The binder covers a stretch of a tape measure chaperone made mostly of helices, bordered by loops and a short piece of strand. This surface mixes nonpolar side chains with polar groups and exposed backbone. The binder, a 63-residue minibinder, lays two helices across it.

Target sequence: MAAKFKLVPAGTFELPILITTVGQEKPTPLKFTFKRMPLTELKDKQDEMVKRVQALDEQYKAQKLSTVEDSVLQYPIMADFVMEIASGWELQHEFNRENLITLFDNYPTAFTAISVGYQAELWRLRQKP

Starting binder: MLDEFLQYLMRMARRRLAALESSGDPGLRALARQLREQYKILRRLWREMEREERRARRRRRRR

Co-folded model of the target and the binder:
Amino acid sequence: MAAKFKLVPAGTFELPILITTVGQEKPTPLKFTFKRMPLTELKDKQDEMVKRVQALDEQYKAQKLSTVEDSVLQYPIMADFVMEIASGWELQHEFNRENLITLFDNYPTAFTAISVGYQAELWRLRQKP
Amino acid sequence: MLDEFLQYLMRMARRRLAALESSGDPGLRALARQLREQYKILRRLWREMEREERRARRRRRRR
């Protein structure tokens, strides 16, 4: 009997995300539990996040913020996005907005690593035989 | 066309690399290295997405 086809696949998947910080020579894997979703849904969430960043940039344009200041203002937007695409991580700390902000503040490469890893897994780039 | 999310990630990586390089702090080498590796991955994703979009456009135009 062939495997049952699912028009809308449900569920989650785990993916180790390689992250480093100041003074750490080798990246450390941090395993996240991600939500499987249709590509159109992911695109909508990505577009909403970008609109929030653009609105933030416009709001603070006259203040001419530094790169660090801009990054700190974006942490809540980044955390909200990760909360929408993932449901957990392997850390004993609670998976929530505040702890994600703490992650981004201590691990500058984390958000990009999470976002790239998730998109690559859902996109065909990571499904090569 | 434009994947604004990937463009956002690439801009963020470039700005952070520029800030790290202007600081001159040798303790930041591993962080800068990972940012450069992330930028390479982002460019690869960008190229693959553009290739896929061009194929879809060619299919529609032939109809």

All structures and binding effects here are computed predictions, and none has been measured. Each trial makes one swap in the working design, the best binder so far, and the swap is carried forward only if predicted binding improves.

## Trial 1: Glu4

True or false: E4F is predicted to bind the target less tightly than the starting design.

Result: False; predicted binding is roughly equal. Glu4, in the binder's first helix, rests against target Val50, which phenylalanine only grazes. Elsewhere, binder Gln34 loses touch with target Ile19, and binder Leu45 with target Ala120. The large ring seems to find no pocket to fill, so Glu4 stays.

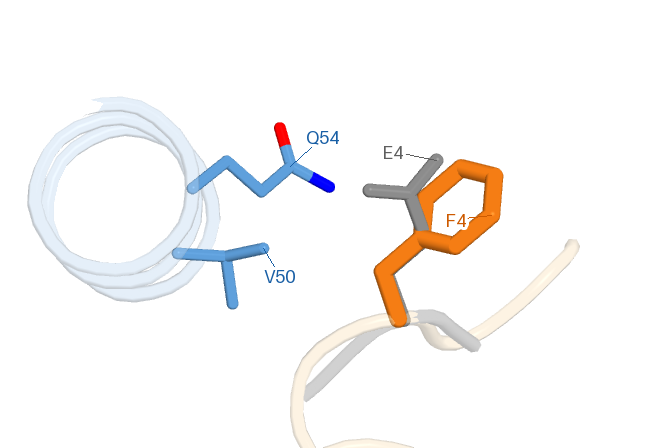
E4F beside target Val50 and Gln54, with the old side chain in gray, the new in orange and target residues in blue. Only one of the repeated predictions is pictured each time, with dashes for its possible hydrogen bonds; only those that persist from model to model count as bonds in the text.

## Trial 2: Glu4

With E4L, would the binder be expected to hold the target more firmly?

Result: No, about as firmly as before. Leucine lies against target Val50, just as glutamate does. A nonpolar side chain looks like a natural partner for valine, but glutamate's own carbon stem may already supply what this contact offers.

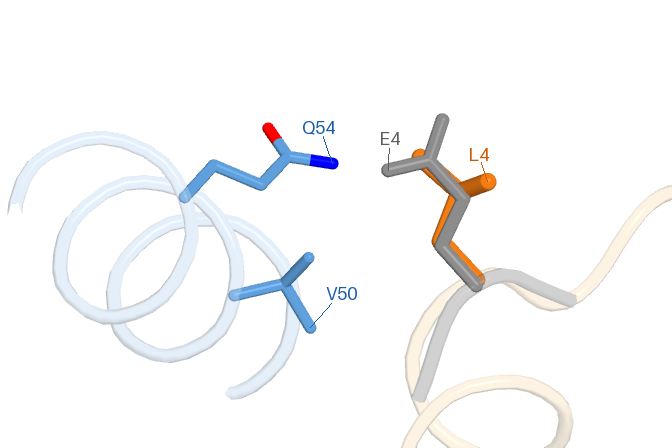
E4L with target Val50 and Gln54.

## Trial 3: Arg16

After R16K, does predicted binding go down?

Result: No, it stays level. Arg16, in the binder's first helix, donates a hydrogen bond to the backbone of target Pro108, and lysine does the same. Either positive group appears adequate. A new, distant contact between binder Glu52 and target Trp123 comes with no clear benefit.

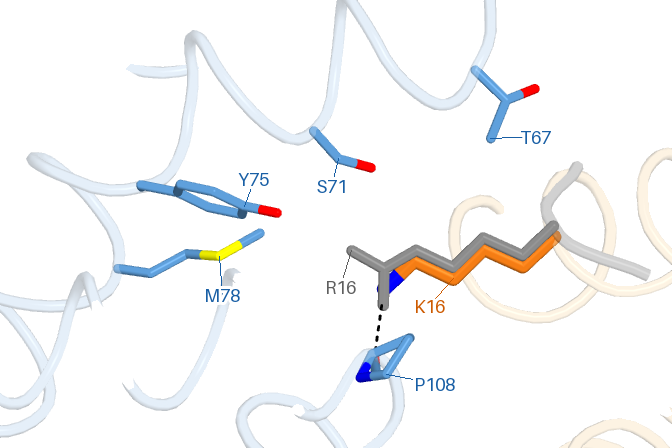
R16K with target residues including Ser71, Met78 and Pro108.

## Trial 4: Gln34

True or false: Q34N is predicted to bind less tightly than the working design.

Result: False; it binds more tightly in the prediction, and the swap is kept. Gln34, in the binder's second helix, hydrogen-bonds to the backbone of target Leu18 and Thr20, and to Thr109. Asparagine, one carbon shorter, keeps the Leu18 and Thr109 bonds and still touches Thr20, but gives up the Thr20 bond and a contact with target Ile19.

Nearby, binder Leu35 reaches target Thr112, and binder Gln38 bonds to the backbone of target Ala113. The shorter amide may let the helix settle more comfortably, even while doing less itself.

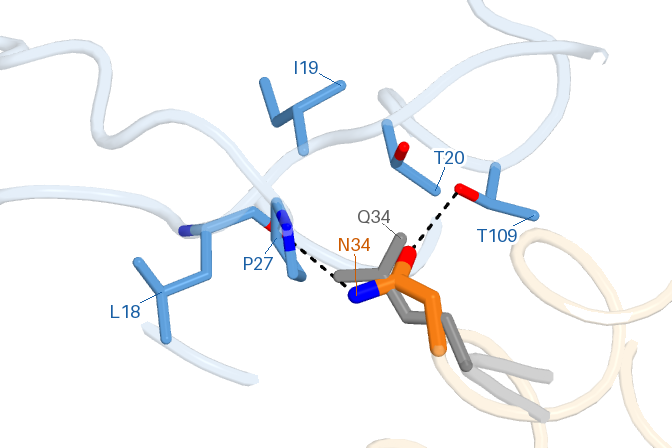
Q34N with target Leu18, Ile19, Thr20 and Thr109.

## Trial 5: Leu45

Would L45M give the binder a firmer predicted hold?

Result: No, the modelled hold is much the same. Binder Leu45, farther along the second helix, nestles against target Gln119, Ala120 and Trp123. Methionine covers the same patch, which suggests that either nonpolar shape will do. Leu45 remains.

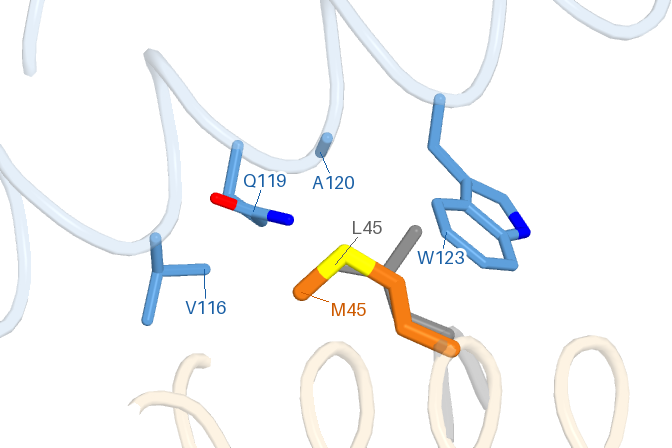
L45M with target Val116, Gln119, Ala120 and Trp123.

## Trial 6: Ala30

Does predicted binding fall after A30G?

Result: No, it rises, and Gly30 joins Asn34 in the working design. Binder Ala30, early in the second helix, presses against Glu25 in a target loop. Glycine only brushes target Thr20, Gln24 and Glu25, while neighboring binder Arg29 gains a salt bridge to Glu25. Glycine usually costs a helix some stability, but removing the methyl group may give this loop room and let the opposite charges meet.

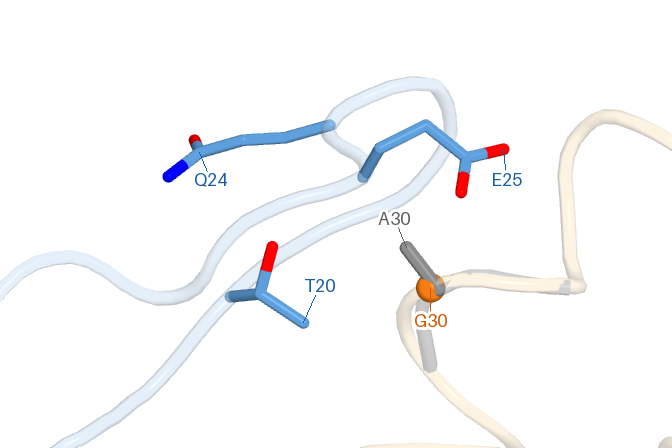
A30G with target Thr20, Gln24 and Glu25.

## Trial 7: Arg15

True or false: R15K weakens predicted binding.

Result: False; computed binding is about equal. Arg15, in the binder's first helix, forms a salt bridge with target Asp70 and leans on target Thr67. Lysine preserves the bridge but loses the Thr67 contact, which therefore seems to add little.

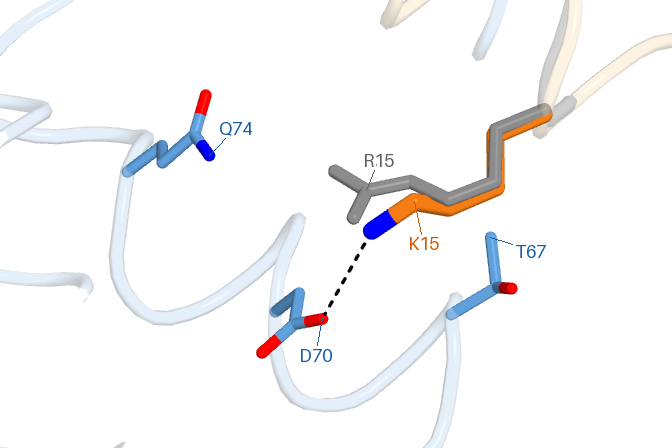
R15K with target Thr67, Asp70 and Gln74.

## Trial 8: Leu2

With L2P, would the modelled binder hold on more firmly?

Result: No, about as firmly as before. Leu2, in the loop at the binder's beginning, only skims target Lys43, and proline has no lasting target contact. Binder Glu4 gains a hydrogen bond to target Gln54, to no evident advantage. Position 2 is probably too peripheral to matter much.

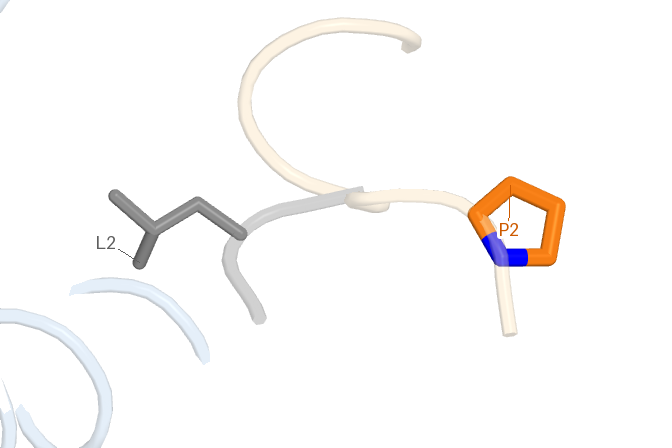
L2P, with the old binder overlaid on the new pose and no target residue near enough to draw.

## Trial 9: Leu28

After L28M, does predicted binding drop?

Result: No, it holds steady. Binder Leu28, near the start of the second helix, meets Val22 in a target loop. Methionine makes the same contact, and its extra flexibility brings no apparent gain.

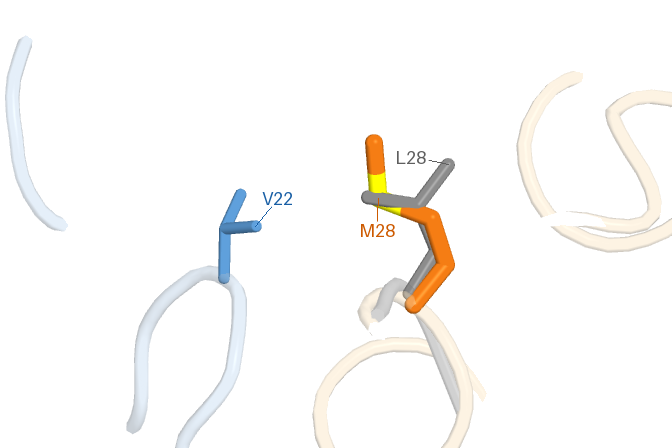
L28M with target Val22.

## Trial 10: Leu42

True or false: L42Q is predicted to bind less tightly than the working design.

Result: True, far less tightly in the prediction, so Leu42 stays. This residue of the binder's second helix sits against target Val116, and glutamine still touches that valine. Contact alone is therefore a poor guide: valine's side chain offers an amide no hydrogen bonds to replace those it would make with water, which probably explains much of the loss. Binder Glu48 also loses its hydrogen bond to target Trp123.

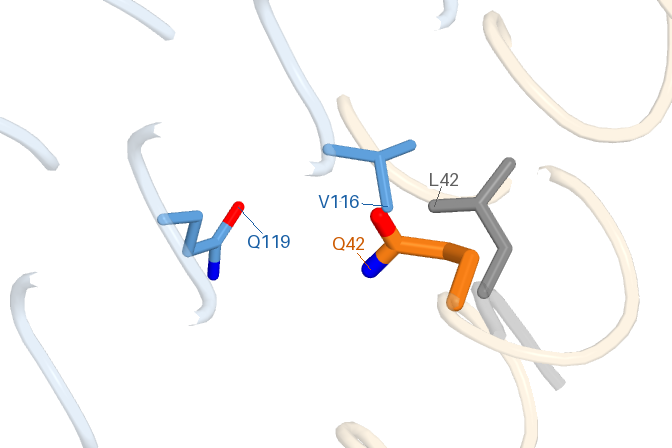
L42Q with target Val116 and Gln119.

## Trial 11: Leu31

Would L31P be expected to tighten the binder's grip?

Result: No, the predicted grip is about the same. Binder Leu31 spans target Thr20, Thr21, Val22, Pro108 and Thr109, whereas proline retains only Thr21. Binder Arg16 also loses its bond to target Pro108.

Proline often disrupts helices, though it is easier to accommodate near their beginnings, as here. New contacts, including binder Met12 with target Thr112 and binder Gln38 with the backbone of target Thr109, may offset the losses. Leu31 is retained.

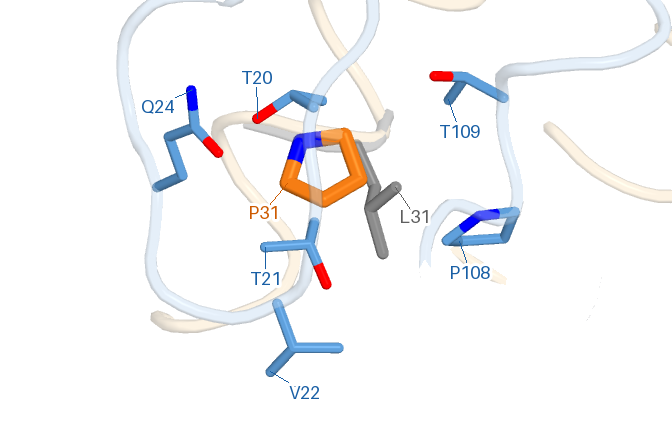
L31P with target Thr20, Thr21, Val22, Pro108 and Thr109.

## Trial 12: Leu35

Does L35Y lower predicted binding?

Result: No, it stays level. Leu35, in the binder's second helix, touches target Thr109 and Thr112. Tyrosine keeps Thr109 and trades Thr112 for a hydrogen bond to the backbone of target Pro108. Binder Met12 gains contacts with target Met78 and Thr112, while binder Leu31 leaves Thr109. The exchanges appear to cancel out.

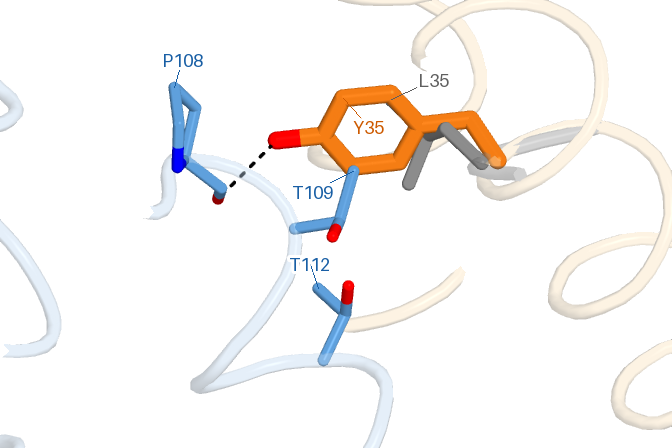
L35Y with target Pro108, Thr109 and Thr112.

## Trial 13: Arg16

True or false: with Asn34 and Gly30 now in the binder, R16K weakens predicted binding.

Result: False; the predictions are roughly equal. Binder Arg16 now hydrogen-bonds to target Ser71 as well as to the backbone of target Pro108. Lysine keeps only the backbone bond, and binder Glu4 picks up one to target Gln54. The Ser71 bond seems dispensable, but with no gain from the swap, Arg16 stays.

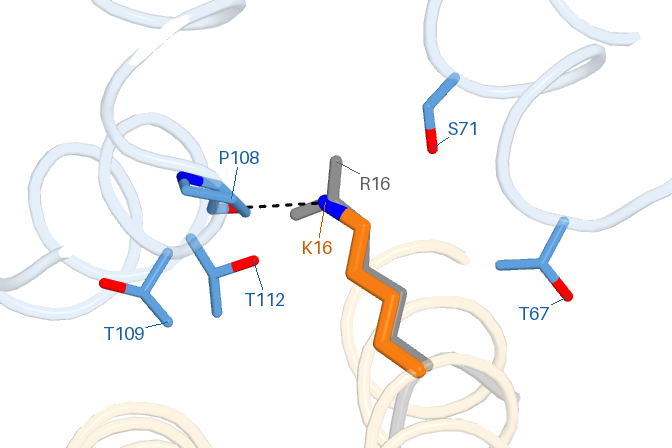
R16K with target residues including Ser71, Pro108 and Thr109.

## Trial 14: Tyr8

With Y8I, would the binder be expected to hold the target more firmly?

Result: No, less firmly in the model, and the swap is dropped. Tyr8, in the binder's first helix, lies against target Met49 and Val53 and hydrogen-bonds to target Gln74. Isoleucine touches target Val50 and Val53 but loses Met49 and the hydrogen bond.

Binder Phe5 and Leu6 also lose contact with target Ser115 and Gln119, respectively, and a new salt bridge from binder Arg11 to target Asp57 fails to compensate. Tyrosine's broad ring and polar tip probably suit this mixed patch, though the swap cannot separate their roles.

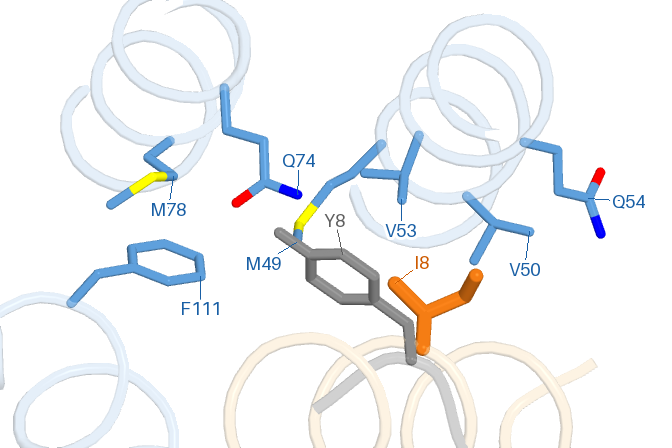
Y8I with target residues including Met49, Val50, Val53 and Gln74.

## Trial 15: Leu28

After L28R, does predicted binding go down?

Result: No, it is essentially unchanged. Arginine at binder position 28 touches target Val22, as leucine and methionine do. All have carbon stretches that can lie against valine, and arginine's charged tip can presumably remain in water.

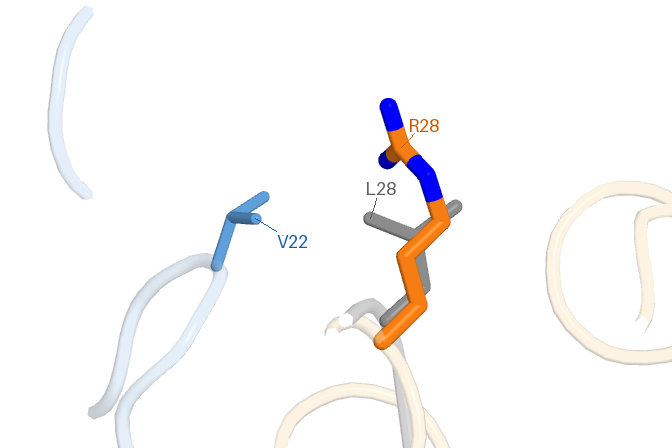
L28R with target Val22.

## Trial 16: Asn34

True or false: N34Q is predicted to bind less tightly than the working design.

Result: True, predicted binding is weaker, so Asn34 stays. Glutamine restores the hydrogen bond to the backbone of target Thr20 and the contact with target Ile19. However, binder Leu6, Met12 and Leu31 lose touch with target Gln119, Phe111 and Thr21, respectively. As in trial 4, the longer amide makes more local contacts yet fares worse, perhaps because it disturbs the fit elsewhere.

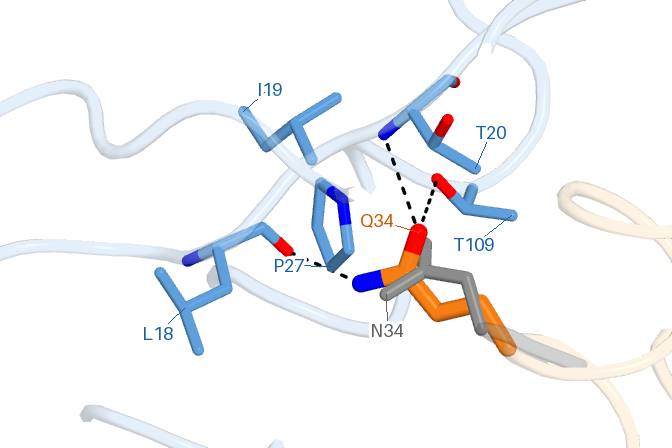
N34Q with target Leu18, Ile19, Thr20 and Thr109.

## Trial 17: Glu4

Would E4P give a firmer predicted hold?

Result: No, the modelled hold is about as firm. Binder Glu4 now only grazes target Val50 and Gln54, and proline similarly skims target Lys43 and Val50. With phenylalanine, leucine and proline all making little difference, position 4 appears to be a tolerant edge.

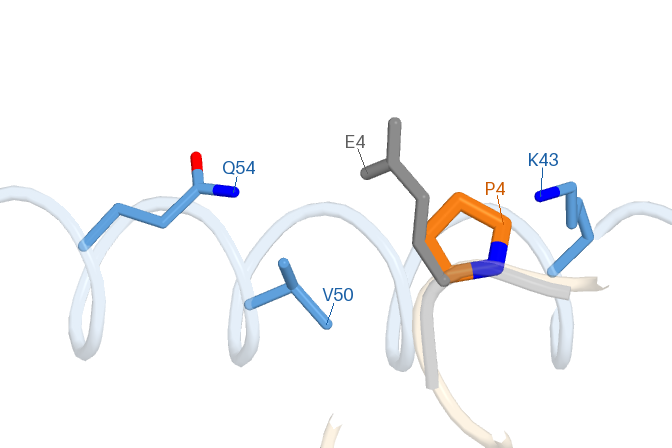
E4P with target Lys43, Val50 and Gln54.

## Trial 18: Ala13

Does predicted binding decline after A13I?

Result: No, it goes up, and the swap is kept. Ala13, in the binder's first helix, has no stable target contact, but isoleucine reaches target Thr112. Binder Met12 also gains contact with Thr112, while binder Leu35 loses it, and binder Asn34 and Gln38 add contacts with target Thr109. The larger nonpolar side chain plausibly fills space that alanine leaves empty.

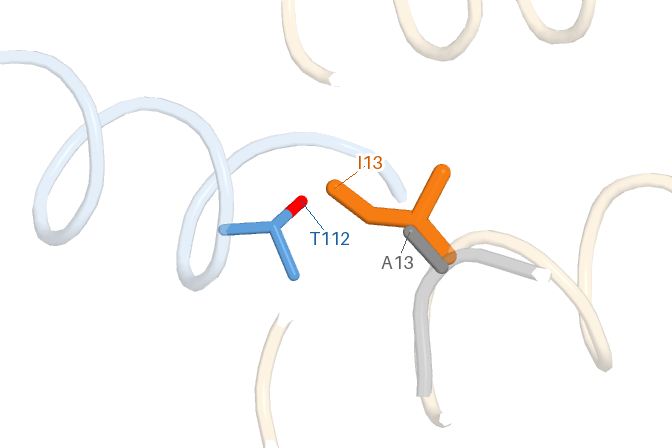
A13I with target Thr112.

## What the target wants from a binder

The best design carries A13I+A30G+Q34N. Its predicted binding is far better than the starting design's, and its interface is modelled with confidence.

Final binder: MLDEFLQYLMRMIRRRLAALESSGDPGLRGLARNLREQYKILRRLWREMEREERRARRRRRRR

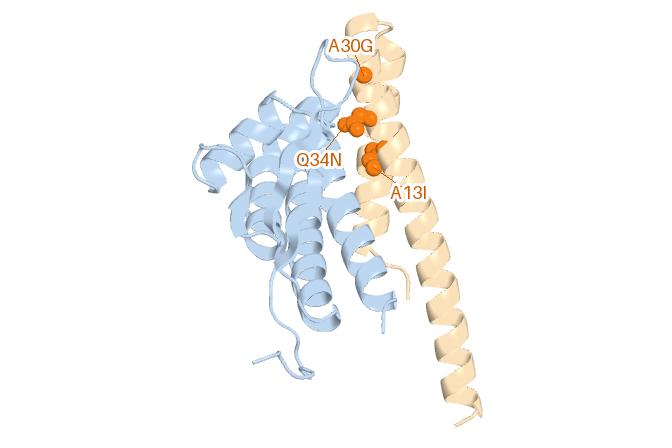
The final complex, with the target in pale blue, the binder in pale orange and side chains that differ from the start as orange spheres.

On the binder's first helix, the predictions favor tyrosine at position 8, against target Met49, Val53 and Gln74, and the nonpolar reach of isoleucine at 13, against target Thr112. Arginine and lysine serve equally at 15, facing target Asp70, and at 16, facing the backbone of target Pro108. Binder Phe5 and Met12 also make broad nonpolar contacts, though neither is tested by a swap.

On the second helix, they favor glycine at 30 beside target Glu25, the short amide of asparagine at 34 between target Leu18 and Thr109, and nonpolar leucine at 42 against target Val116. Leucine or methionine suits 45, beside target Trp123. Binder Gln38, also untested, supplies hydrogen bonds around target Thr109, Thr112 and Ala113. Binder positions 2, 4, 28, 31 and 35 tolerate the swaps tried without gaining from them.

The predictions argue against shrinking binder Tyr8 to isoleucine, lengthening Asn34 to glutamine and, most strongly, placing a polar amide at position 42 against target Val116.